Sequence edits in a nanobody modelled against a GIY-YIG nuclease family protein

A phenylalanine on a strand, set between a glycine and a tyrosine, is the most distinctive residue of the site considered here, and several arginines lie close by. The site belongs to a GIY-YIG nuclease family protein from Verrucomicrobiota, and the binder is a nanobody of 125 residues. All structures and all binding outcomes below were computed, not measured. Whether any of these designs binds in reality is unknown.

Target sequence: MFYVYLLHSAKDNGFYIGFSTDLKRRLSEHRRGASFATKSRGPWKLVYYEAYTEGEDAEGREKFLKSGAGRRFLRGHLRHYLRVKGCASRGSDHKQPTIH
Starting binder sequence: QVQLVESGGGSVQAGGSLRLSCAASGKISSLAFVGWFRQAPGKEREGVAALFTGNGSTYYADSVKGRFTVSLDNAKNTVYLQMNSLKPEDTALYYCAAVRDPLANPGDPDDYDYWGQGTQVTVSA

Modelled complex:
Amino acid sequence: MFYVYLLHSAKDNGFYIGFSTDLKRRLSEHRRGASFATKSRGPWKLVYYEAYTEGEDAEGREKFLKSGAGRRFLRGHLRHYLRVKGCASRGSDHKQPTIH
Amino acid sequence: QVQLVESGGGSVQAGGSLRLSCAASGKISSLAFVGWFRQAPGKEREGVAALFTGNGSTYYADSVKGRFTVSLDNAKNTVYLQMNSLKPEDTALYYCAAVRDPLANPGDPDDYDYWGQGTQVTVSA
Repeated sequence: MFYVYLLHSAKDNGFYIGFSTDLKRRLSEHRRGASFATKSRGPWKLVYYEAYTEGEDAEGREKFLKSGAGRRFLRGHLRHYLRVKGCASRGSDHKQPTIH
Repeated sequence: QVQLVESGGGSVQAGGSLRLSCAASGKISSLAFVGWFRQAPGKEREGVAALFTGNGSTYYADSVKGRFTVSLDNAKNTVYLQMNSLKPEDTALYYCAAVRDPLANPGDPDDYDYWGQGTQVTVSA
């Protein structure tokens, strides 16, 4: 299985999108600070993941989620999480009709 | 639409300090992150420091942690980067950048929508 996942940093309140073939091991590496890309930004919370049987589908999804369109998708998809954690967009849960 | 204007760049000797300023044309409170990026000749643009406007949470690159401080003055609508203990490897063109989307990675330049023109920082050995 190929995983695309989203982490939330309690330290800087930002996010990280990652890809892995072994999500459990990869999350342990992030938690221990063993990943160069994320070591200084812990602690991390896993917020969301997707699993694919085909690696190219997971890679394509990772690229999409890292794009502006992908961020808009995640904001709508995770709107409850963002509101509860105080990360709500300036535009709130309502899409802003004048900027697209 | 947000315009960002950096200032405060210049030349200093190693161990010196500089303070960069980023004045915004729109309300900074409407942005999720405002941050500082840098690009040295022949290198990729990299994240330096950033601030979440909602509660003041900060991001710092490992290479600058403990030496650089990002801060926000809401009254002046300005973000600052205080750079202490400067090293020759800090020499770069420094950019202010911002993003409205809270789902950003604050250290990733590809997640930012608004960019200043940059201010040069040069640190002599």

Residues are numbered sequentially along each chain, so the nanobody numbers do not follow an antibody scheme. The distinctive phenylalanine is the target's F15. In the starting model, L103 in the binder's CDR3 packed against it and against the target's L74, R75 and L82, while the backbone of the neighbouring A104 hydrogen-bonded to the backbone of F15. Three CDR3 acids faced the target's arginines: D101 formed salt bridges with R71 and R75, and D111 and D113 each formed one with R71. Elsewhere in CDR3, P102 lay on the target's C87 and S89, and P106 on its D12, G14 and R41. CDR1 and CDR2 covered the target's loop around N13, with F33 on G14, F52 on N13, and Y59 on D12 and R41. The starting design was the first baseline; each mutant was compared with the baseline of its moment and replaced it only if it was predicted to be better.

The first mutant carried F52->N in CDR2 and D101->N in CDR3. With this pair of edits, the predicted affinity of the binder for the target fell sharply, and the baseline was kept. F52 had packed on the target's N13, and D101 had paired with the target's R71 and R75. The model found no reliable placement for the mutant, so no new contacts could be read. The pair removed a hydrophobic ring and a negative charge together, and this mutant alone could not say which loss mattered.

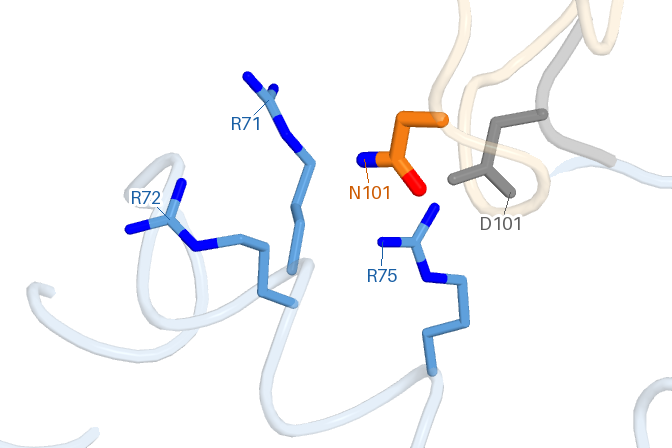
Close-up of D101->N near the target's R71, R72 and R75, with the old side chain in gray, the new one in orange and the target's residues in blue. The close-ups each come from a single predicted structure, whose polar contacts are dashed; the text counts only contacts that most of the models share.

F52->N was then made alone. The binding outlook was likely negative, again by a large margin, and the baseline did not change. The binder's F52 had rested on the target's N13, and with asparagine in its place the complex was no longer placed with confidence. This edit was therefore enough by itself to spoil the prediction. A likely reason is that asparagine is smaller and polar, and offers none of the hydrophobic surface of the ring.

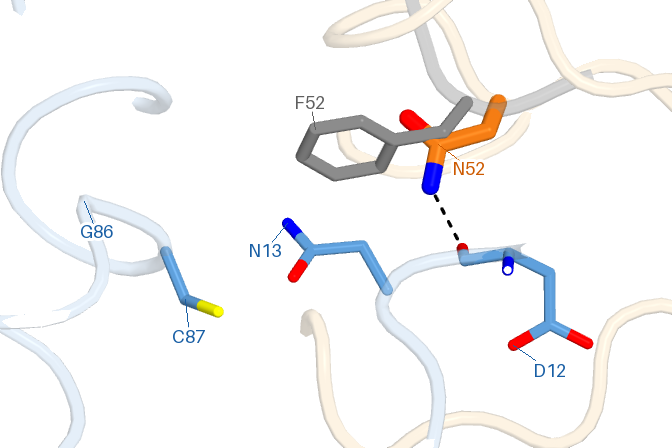
Close-up of F52->N with the target's D12, N13, G86 and C87.

P106->H changed a CDR3 proline. Honestly, the mutant looked like a large step backward in predicted binding, and it was not carried forward. In the baseline, the binder's P106 packed on the target's D12, G14 and R41; after the edit, the model gave no dependable pose to compare. Proline restricts the backbone in a way histidine does not, so a loosening of the loop may have contributed, though the contacts cannot confirm it.

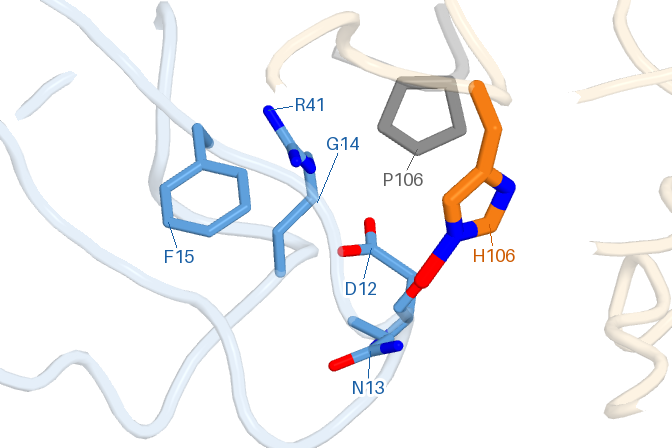
Close-up of P106->H with the target's D12, N13, G14, F15 and R41.

The next mutant combined S29->W in CDR1 with A104->Y in CDR3. Applied to this binder, the pair was predicted to be strongly detrimental to binding the target, and the baseline stood. Both original residues had touched the target through their backbones, S29 by a hydrogen bond to R90 and A104 by one with the backbone of F15. Neither contact depended directly on the side chain that was replaced. Two large aromatic rings may have been too bulky for these places, but the edits were not separated and the mutant's pose was unreliable.

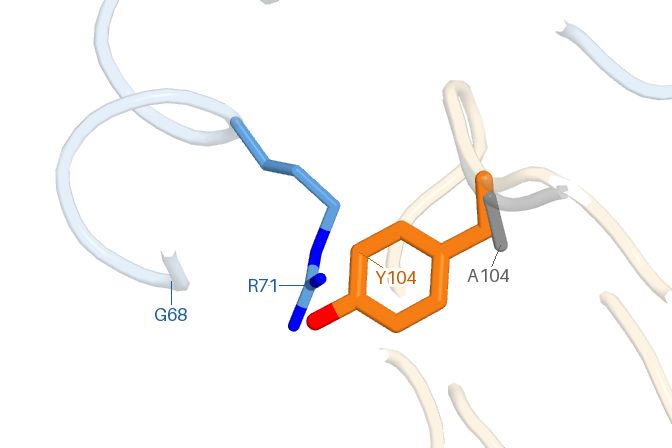
Close-up of A104->Y, laid onto the earlier design's pose, with the target's G68 and R71.

F52->Y and Y59->D were introduced together in CDR2. The predicted affinity was badly compromised, and the baseline was retained. F52 had packed on the target's N13, and Y59 on the target's D12 and R41; the mutant had no trustworthy interface to replace these contacts. F52->Y kept an aromatic ring, whereas Y59->D gave one up and placed a negative charge close to the target's own acid, D12. That repulsion is a plausible cause, but the pairing leaves the share of each edit open.

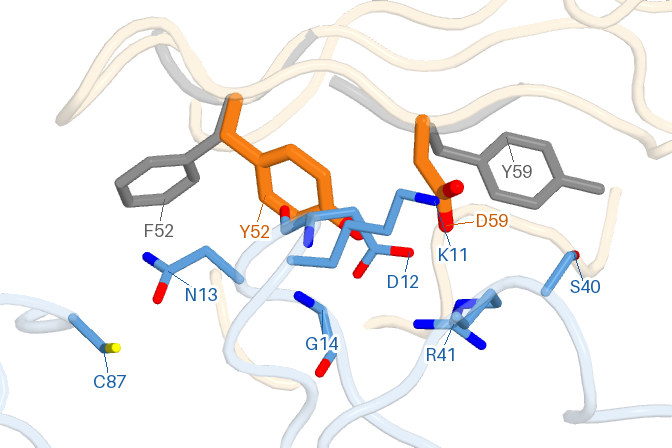
Close-up of F52->Y and Y59->D, laid onto the earlier design's pose, with the target's K11, D12, N13, G14, S40, R41 and C87.

F52->D put an acid at the same CDR2 position, this time alone. For binding to the target, the edit was predicted to be very harmful, and the baseline remained in place. The binder's F52 lost its packing on the target's N13, and the model could not settle on a pose with aspartate there. As with asparagine, the likely problem was the exchange of a large hydrophobic ring for a small polar side chain, here a charged one.

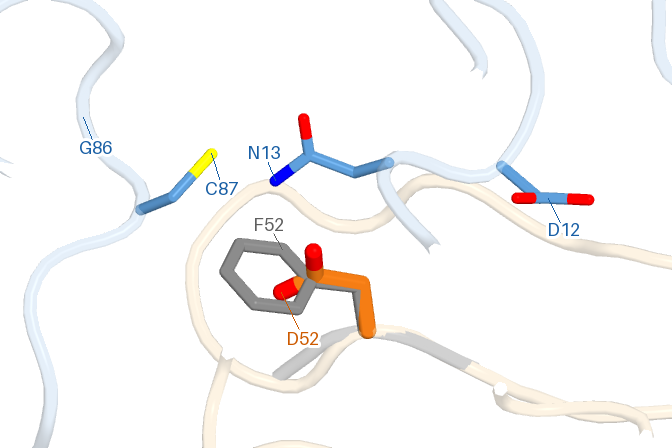
Close-up of F52->D, laid onto the earlier design's pose, with the target's D12, N13, G86 and C87.

The following mutant paired F33->I in CDR1 with P102->I in CDR3. With both edits, the predicted affinity for the target dropped steeply, and neither was carried forward. F33 had packed on the target's G14, and P102 on the target's C87 and S89. Isoleucine is hydrophobic, so greasy character was kept at both positions, yet confidence in the complex was lost. The baseline contacts do not explain why, and the two edits could not be told apart.

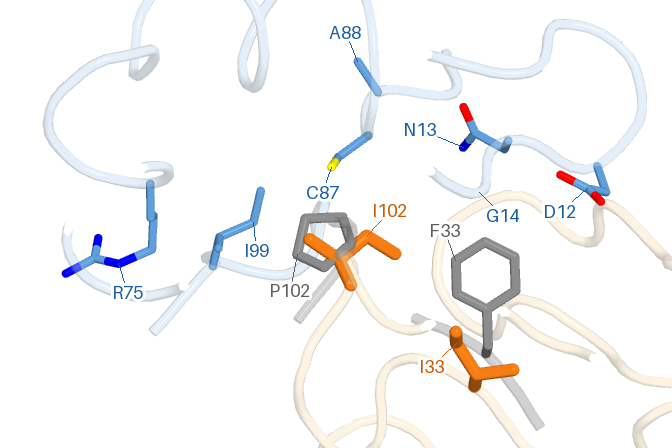
Close-up of P102->I and F33->I with the target's D12, N13, G14, R75, C87, A88 and I99.

P102->V tested the CDR3 proline alone. Its binding outlook was likely negative, and strongly so; the baseline was unchanged. The binder's P102 had sat against the target's C87 and S89, and the valine mutant gave no interface that could be read with confidence. Valine is also hydrophobic and similar in size, so lost greasiness is a poor explanation. The rigidity that proline gives to a loop is a more likely one, although the contacts do not show it directly.

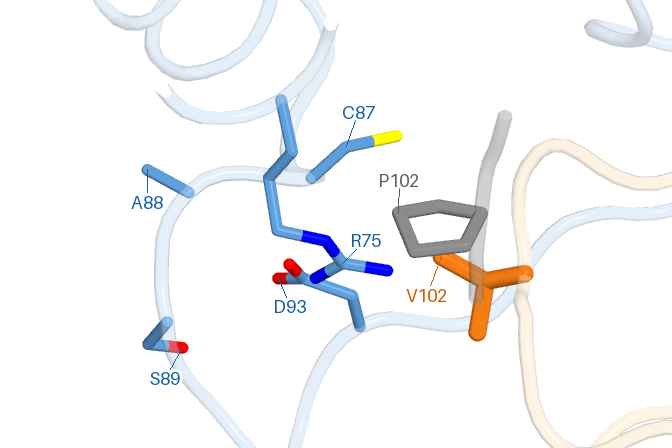
Close-up of P102->V with the target's R75, C87, A88, S89 and D93.

L103->M was a conservative edit at the CDR3 residue facing F15. Honestly, the mutant still looked like a large step backward in the prediction, and the baseline was kept. The binder's L103 had packed on the target's F15, L74, R75 and L82, and no confident arrangement was recovered with methionine. Both side chains are hydrophobic and close in size. Methionine is unbranched and more flexible, which may suit this spot less well, but the contacts alone do not account for so large a loss.

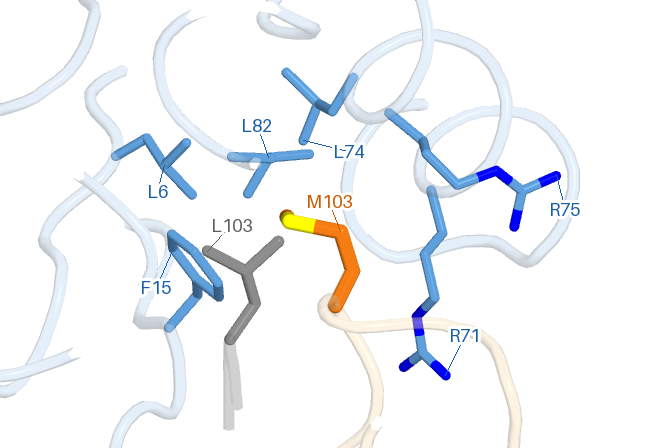
Close-up of L103->M with the target's L6, F15, R71, L74, R75 and L82.

L31->M in CDR1 and L103->Y in CDR3 were made together. Applied to this binder, they were predicted to be severely detrimental to binding the target, and the baseline stayed as it was. L31 had only a marginal contact with the target's R90, while L103 filled the hydrophobic area made by F15, L74 and L82, next to R75. The pose again could not be trusted. Tyrosine is larger and carries a polar hydroxyl, which may fit poorly among those residues, though L31->M was not tested apart from it.

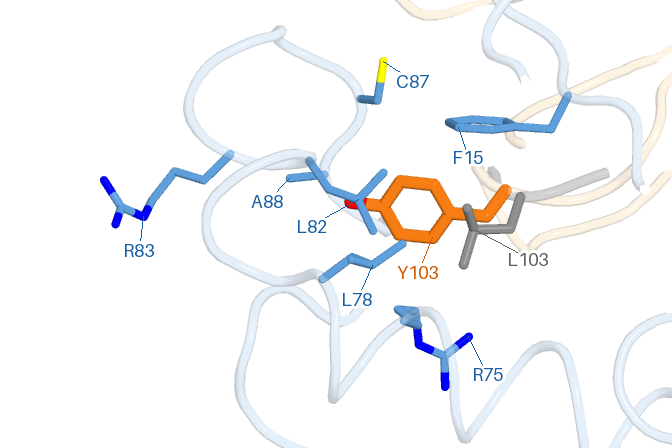
Close-up of L103->Y, laid onto the earlier design's pose, with the target's F15, R75, L78, L82, R83, C87 and A88.

Y59->W in CDR2 and A104->T in CDR3 came next. Introduced together, they gave a predicted affinity that was clearly improved, and this double mutant became the new baseline. W59 packed on the same target residues as Y59 had, D12 and R41, and T104 kept the backbone-to-backbone hydrogen bond with the target's F15. The binder's D62 lost its hydrogen bond to the target's S40. Tryptophan offers a larger aromatic surface beside R41, which may have helped, but the contacts hardly changed and the credit cannot be divided between the edits.

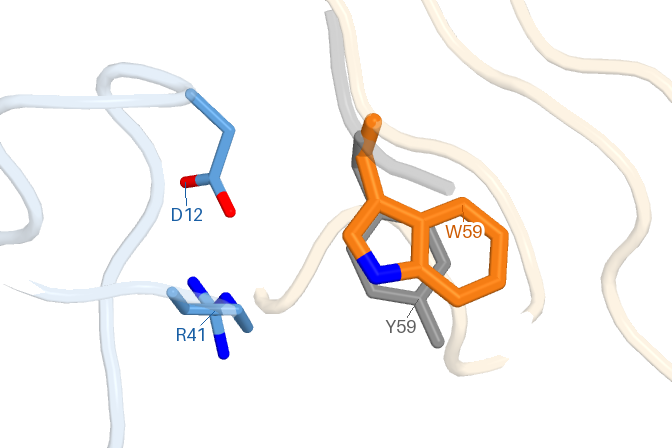
Close-up of Y59->W with the target's D12 and R41.

D101->Y and T104->E were then tried in CDR3 of the new baseline. For binding to the target, the pair was predicted to be very harmful, so the baseline with W59 and T104 was kept. There, the binder's D101 packed on the target's R71 and formed a salt bridge with R75, and the backbone of T104 held F15. No confident pose survived the edits. Tyrosine cannot supply the negative charge that D101 offered to R75, which may be part of the reason; the effect of T104->E was not isolated.

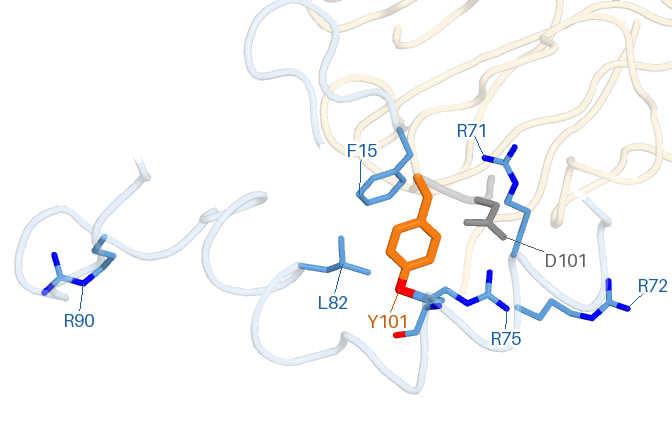
Close-up of D101->Y with the target's F15, R71, R72, R75, L82 and R90.

T104->L was made alone. With this edit, the predicted affinity for the target fell, plainly but less drastically than in the mutants whose poses were lost, and the baseline was kept. Here the new interface could be read. L104 packed on the target's F15, I17, K66 and R71, and its backbone hydrogen-bonded to R41 instead of F15. The whole pose shifted: the binder's W59 left D12 and R41, F33 moved from G14 to N13, D101 packed on R72, and the binder's R100 came near the target's R75, a like charge. The hydrophobic leucine gained contacts of its own, but probably at the expense of those made elsewhere.

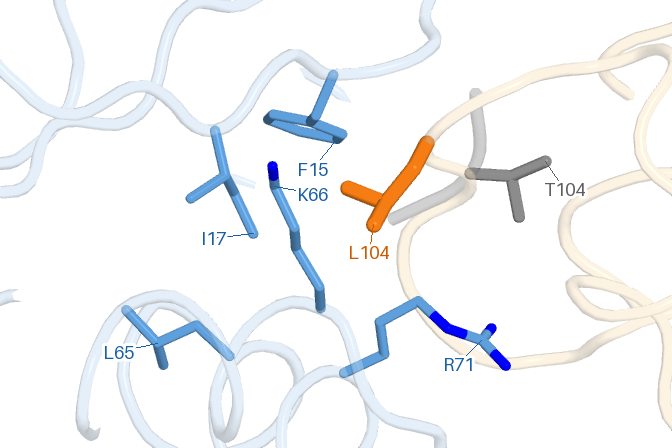
Close-up of T104->L with the target's F15, I17, L65, K66 and R71.

G54->M in CDR2 was combined with T104->Q in CDR3. The binding outlook was likely negative, with a large predicted loss, and the baseline did not move. The binder's G54 had made no consistent contact with the target, and T104 had made its backbone hydrogen bond with F15. Neither fact explains the loss of a confident pose. Methionine is far bulkier than glycine and may have disturbed the CDR2 loop, but the two edits were never separated.

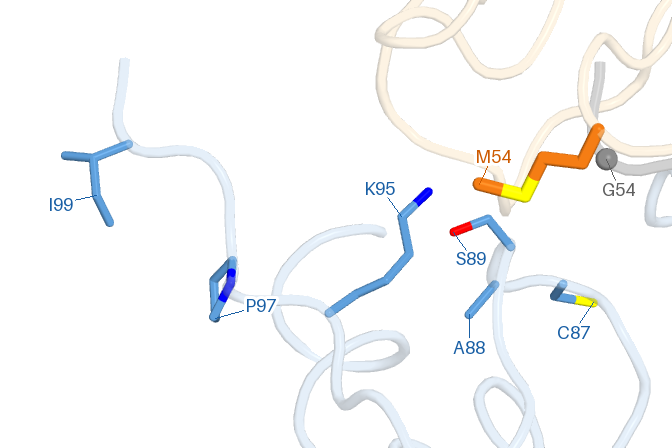
Close-up of G54->M with the target's C87, A88, S89, K95, P97 and I99.

F52->Q in CDR2 and D111->W in CDR3 formed the next mutant. Honestly, it looked like a large step backward for predicted binding, and it was set aside. In the baseline, F52 packed on the target's N13 and C87, and D111 both packed on and formed a salt bridge with the target's R71. The mutant had no dependable pose. It exchanged a hydrophobic ring for a polar amide and an acid for a neutral ring, so both contacts were probably weakened, in proportions that remain unknown.

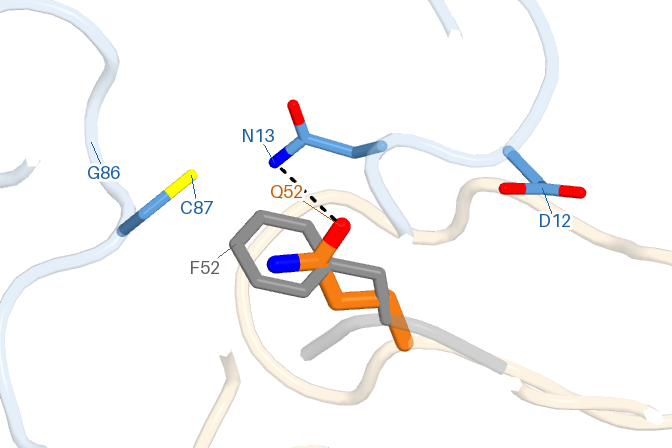
Close-up of F52->Q with the target's D12, N13, G86 and C87.

F33->I returned, now with P102->A. Applied to this binder, the pair was predicted to be highly detrimental to binding the target, and the baseline was retained. F33 had packed on the target's G14, and P102 on the target's C87; neither contact could be traced in the mutant. Alanine is smaller than proline and leaves the loop freer, which may have cost the contact with C87. F33->I was again accompanied by a change at P102, so its own effect stayed unresolved.

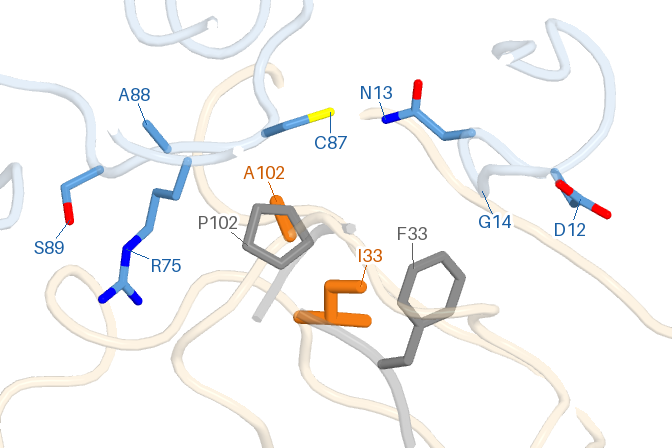
Close-up of P102->A and F33->I with the target's D12, N13, G14, R75, C87, A88 and S89.

D101->N was made alone in the baseline containing W59 and T104. Introduced there, it gave a predicted affinity that was clearly improved, and the mutant became the new baseline. D101 had packed on the target's R71 and formed a salt bridge with R75. N101 instead used its side chain to hydrogen-bond to the backbone of R71, and it packed on R75. The binder's L103 also gained packing on the target's L6. Asparagine is neutral but still polar, so the new hydrogen bond may have offset the lost charge pair; D111 still provided an acid for R71.

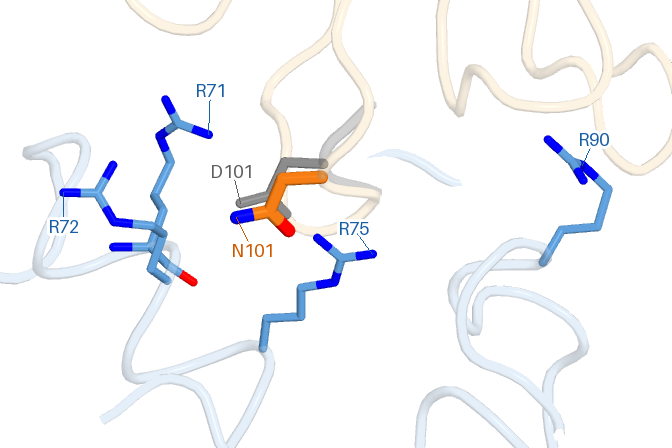
Close-up of D101->N with the target's R71, R72, R75 and R90.

S57->E in CDR2 and L103->W in CDR3 were added to this baseline. For binding to the target, the pair was predicted to be very harmful, and neither edit was carried forward. The binder's S57 had packed on the target's D12 and hydrogen-bonded to N13. L103 had packed on the target's L6, F15, L74, R75 and L82, with a backbone hydrogen bond to R71. The mutant's pose was not reliable. Glutamate would bring a negative charge towards the acidic D12, a likely penalty, but L103->W may have been equally damaging.

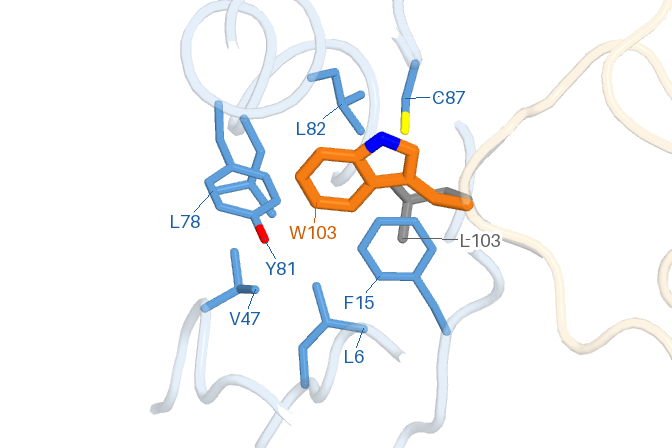
Close-up of L103->W, laid onto the earlier design's pose, with the target's L6, F15, V47, L78, Y81, L82 and C87.

The overall best design therefore carried Y59->W, A104->T and D101->N. It was predicted to be far better than the starting design, with moderate confidence in its modelled interface.

Final binder sequence: QVQLVESGGGSVQAGGSLRLSCAASGKISSLAFVGWFRQAPGKEREGVAALFTGNGSTWYADSVKGRFTVSLDNAKNTVYLQMNSLKPEDTALYYCAAVRNPLTNPGDPDDYDYWGQGTQVTVSA

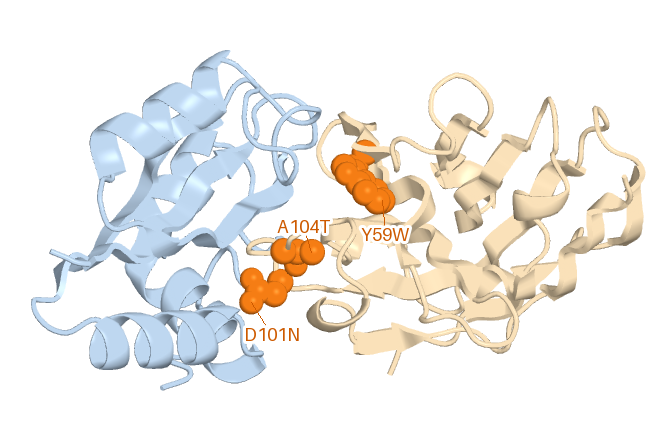
The whole final complex, with the target in pale blue, the binder in pale orange and the side chains that differ from the start as orange spheres.

Taken together, the predictions favor a binder that keeps a hydrophobic side chain against the target's F15, L6, L74 and L82. Leucine at binder position 103 filled that role, and the models tolerated little else: methionine failed alone, while tyrosine and tryptophan failed in company with other edits. At position 52, facing the target's N13 and C87, they favor phenylalanine. Asparagine and aspartate each failed alone, and glutamine failed in a pair; tyrosine also failed, but beside Y59->D, so it is not clearly excluded.

Beside the target's D12 and R41, a large aromatic residue at position 59 is favored. Tryptophan appeared in the improved design, though together with A104->T, and aspartate appeared only in a failed pair. Position 104 holds F15 through its backbone, and threonine suited it in that same improved pair. Leucine there shifted the pose and was worse alone; tyrosine, glutamate and glutamine were each tested only with another edit.

Towards the arginines R71 and R75, the predictions favor polar groups that can hydrogen-bond or pair with charge. Asparagine at position 101 was better than aspartate once W59 and T104 were present, and keeping an acid at position 111 for R71 is prudent, although its replacement was tested only in a pair. The prolines at 102 and 106 are best left alone, since valine at the first and histidine at the second each failed without any other edit. F33 on G14 and S57 near D12 and N13 are reasonable to keep, with less certainty, because neither was changed by itself. What to avoid is clearest for polar or charged replacements of F52 and for any change to L103, even a conservative one.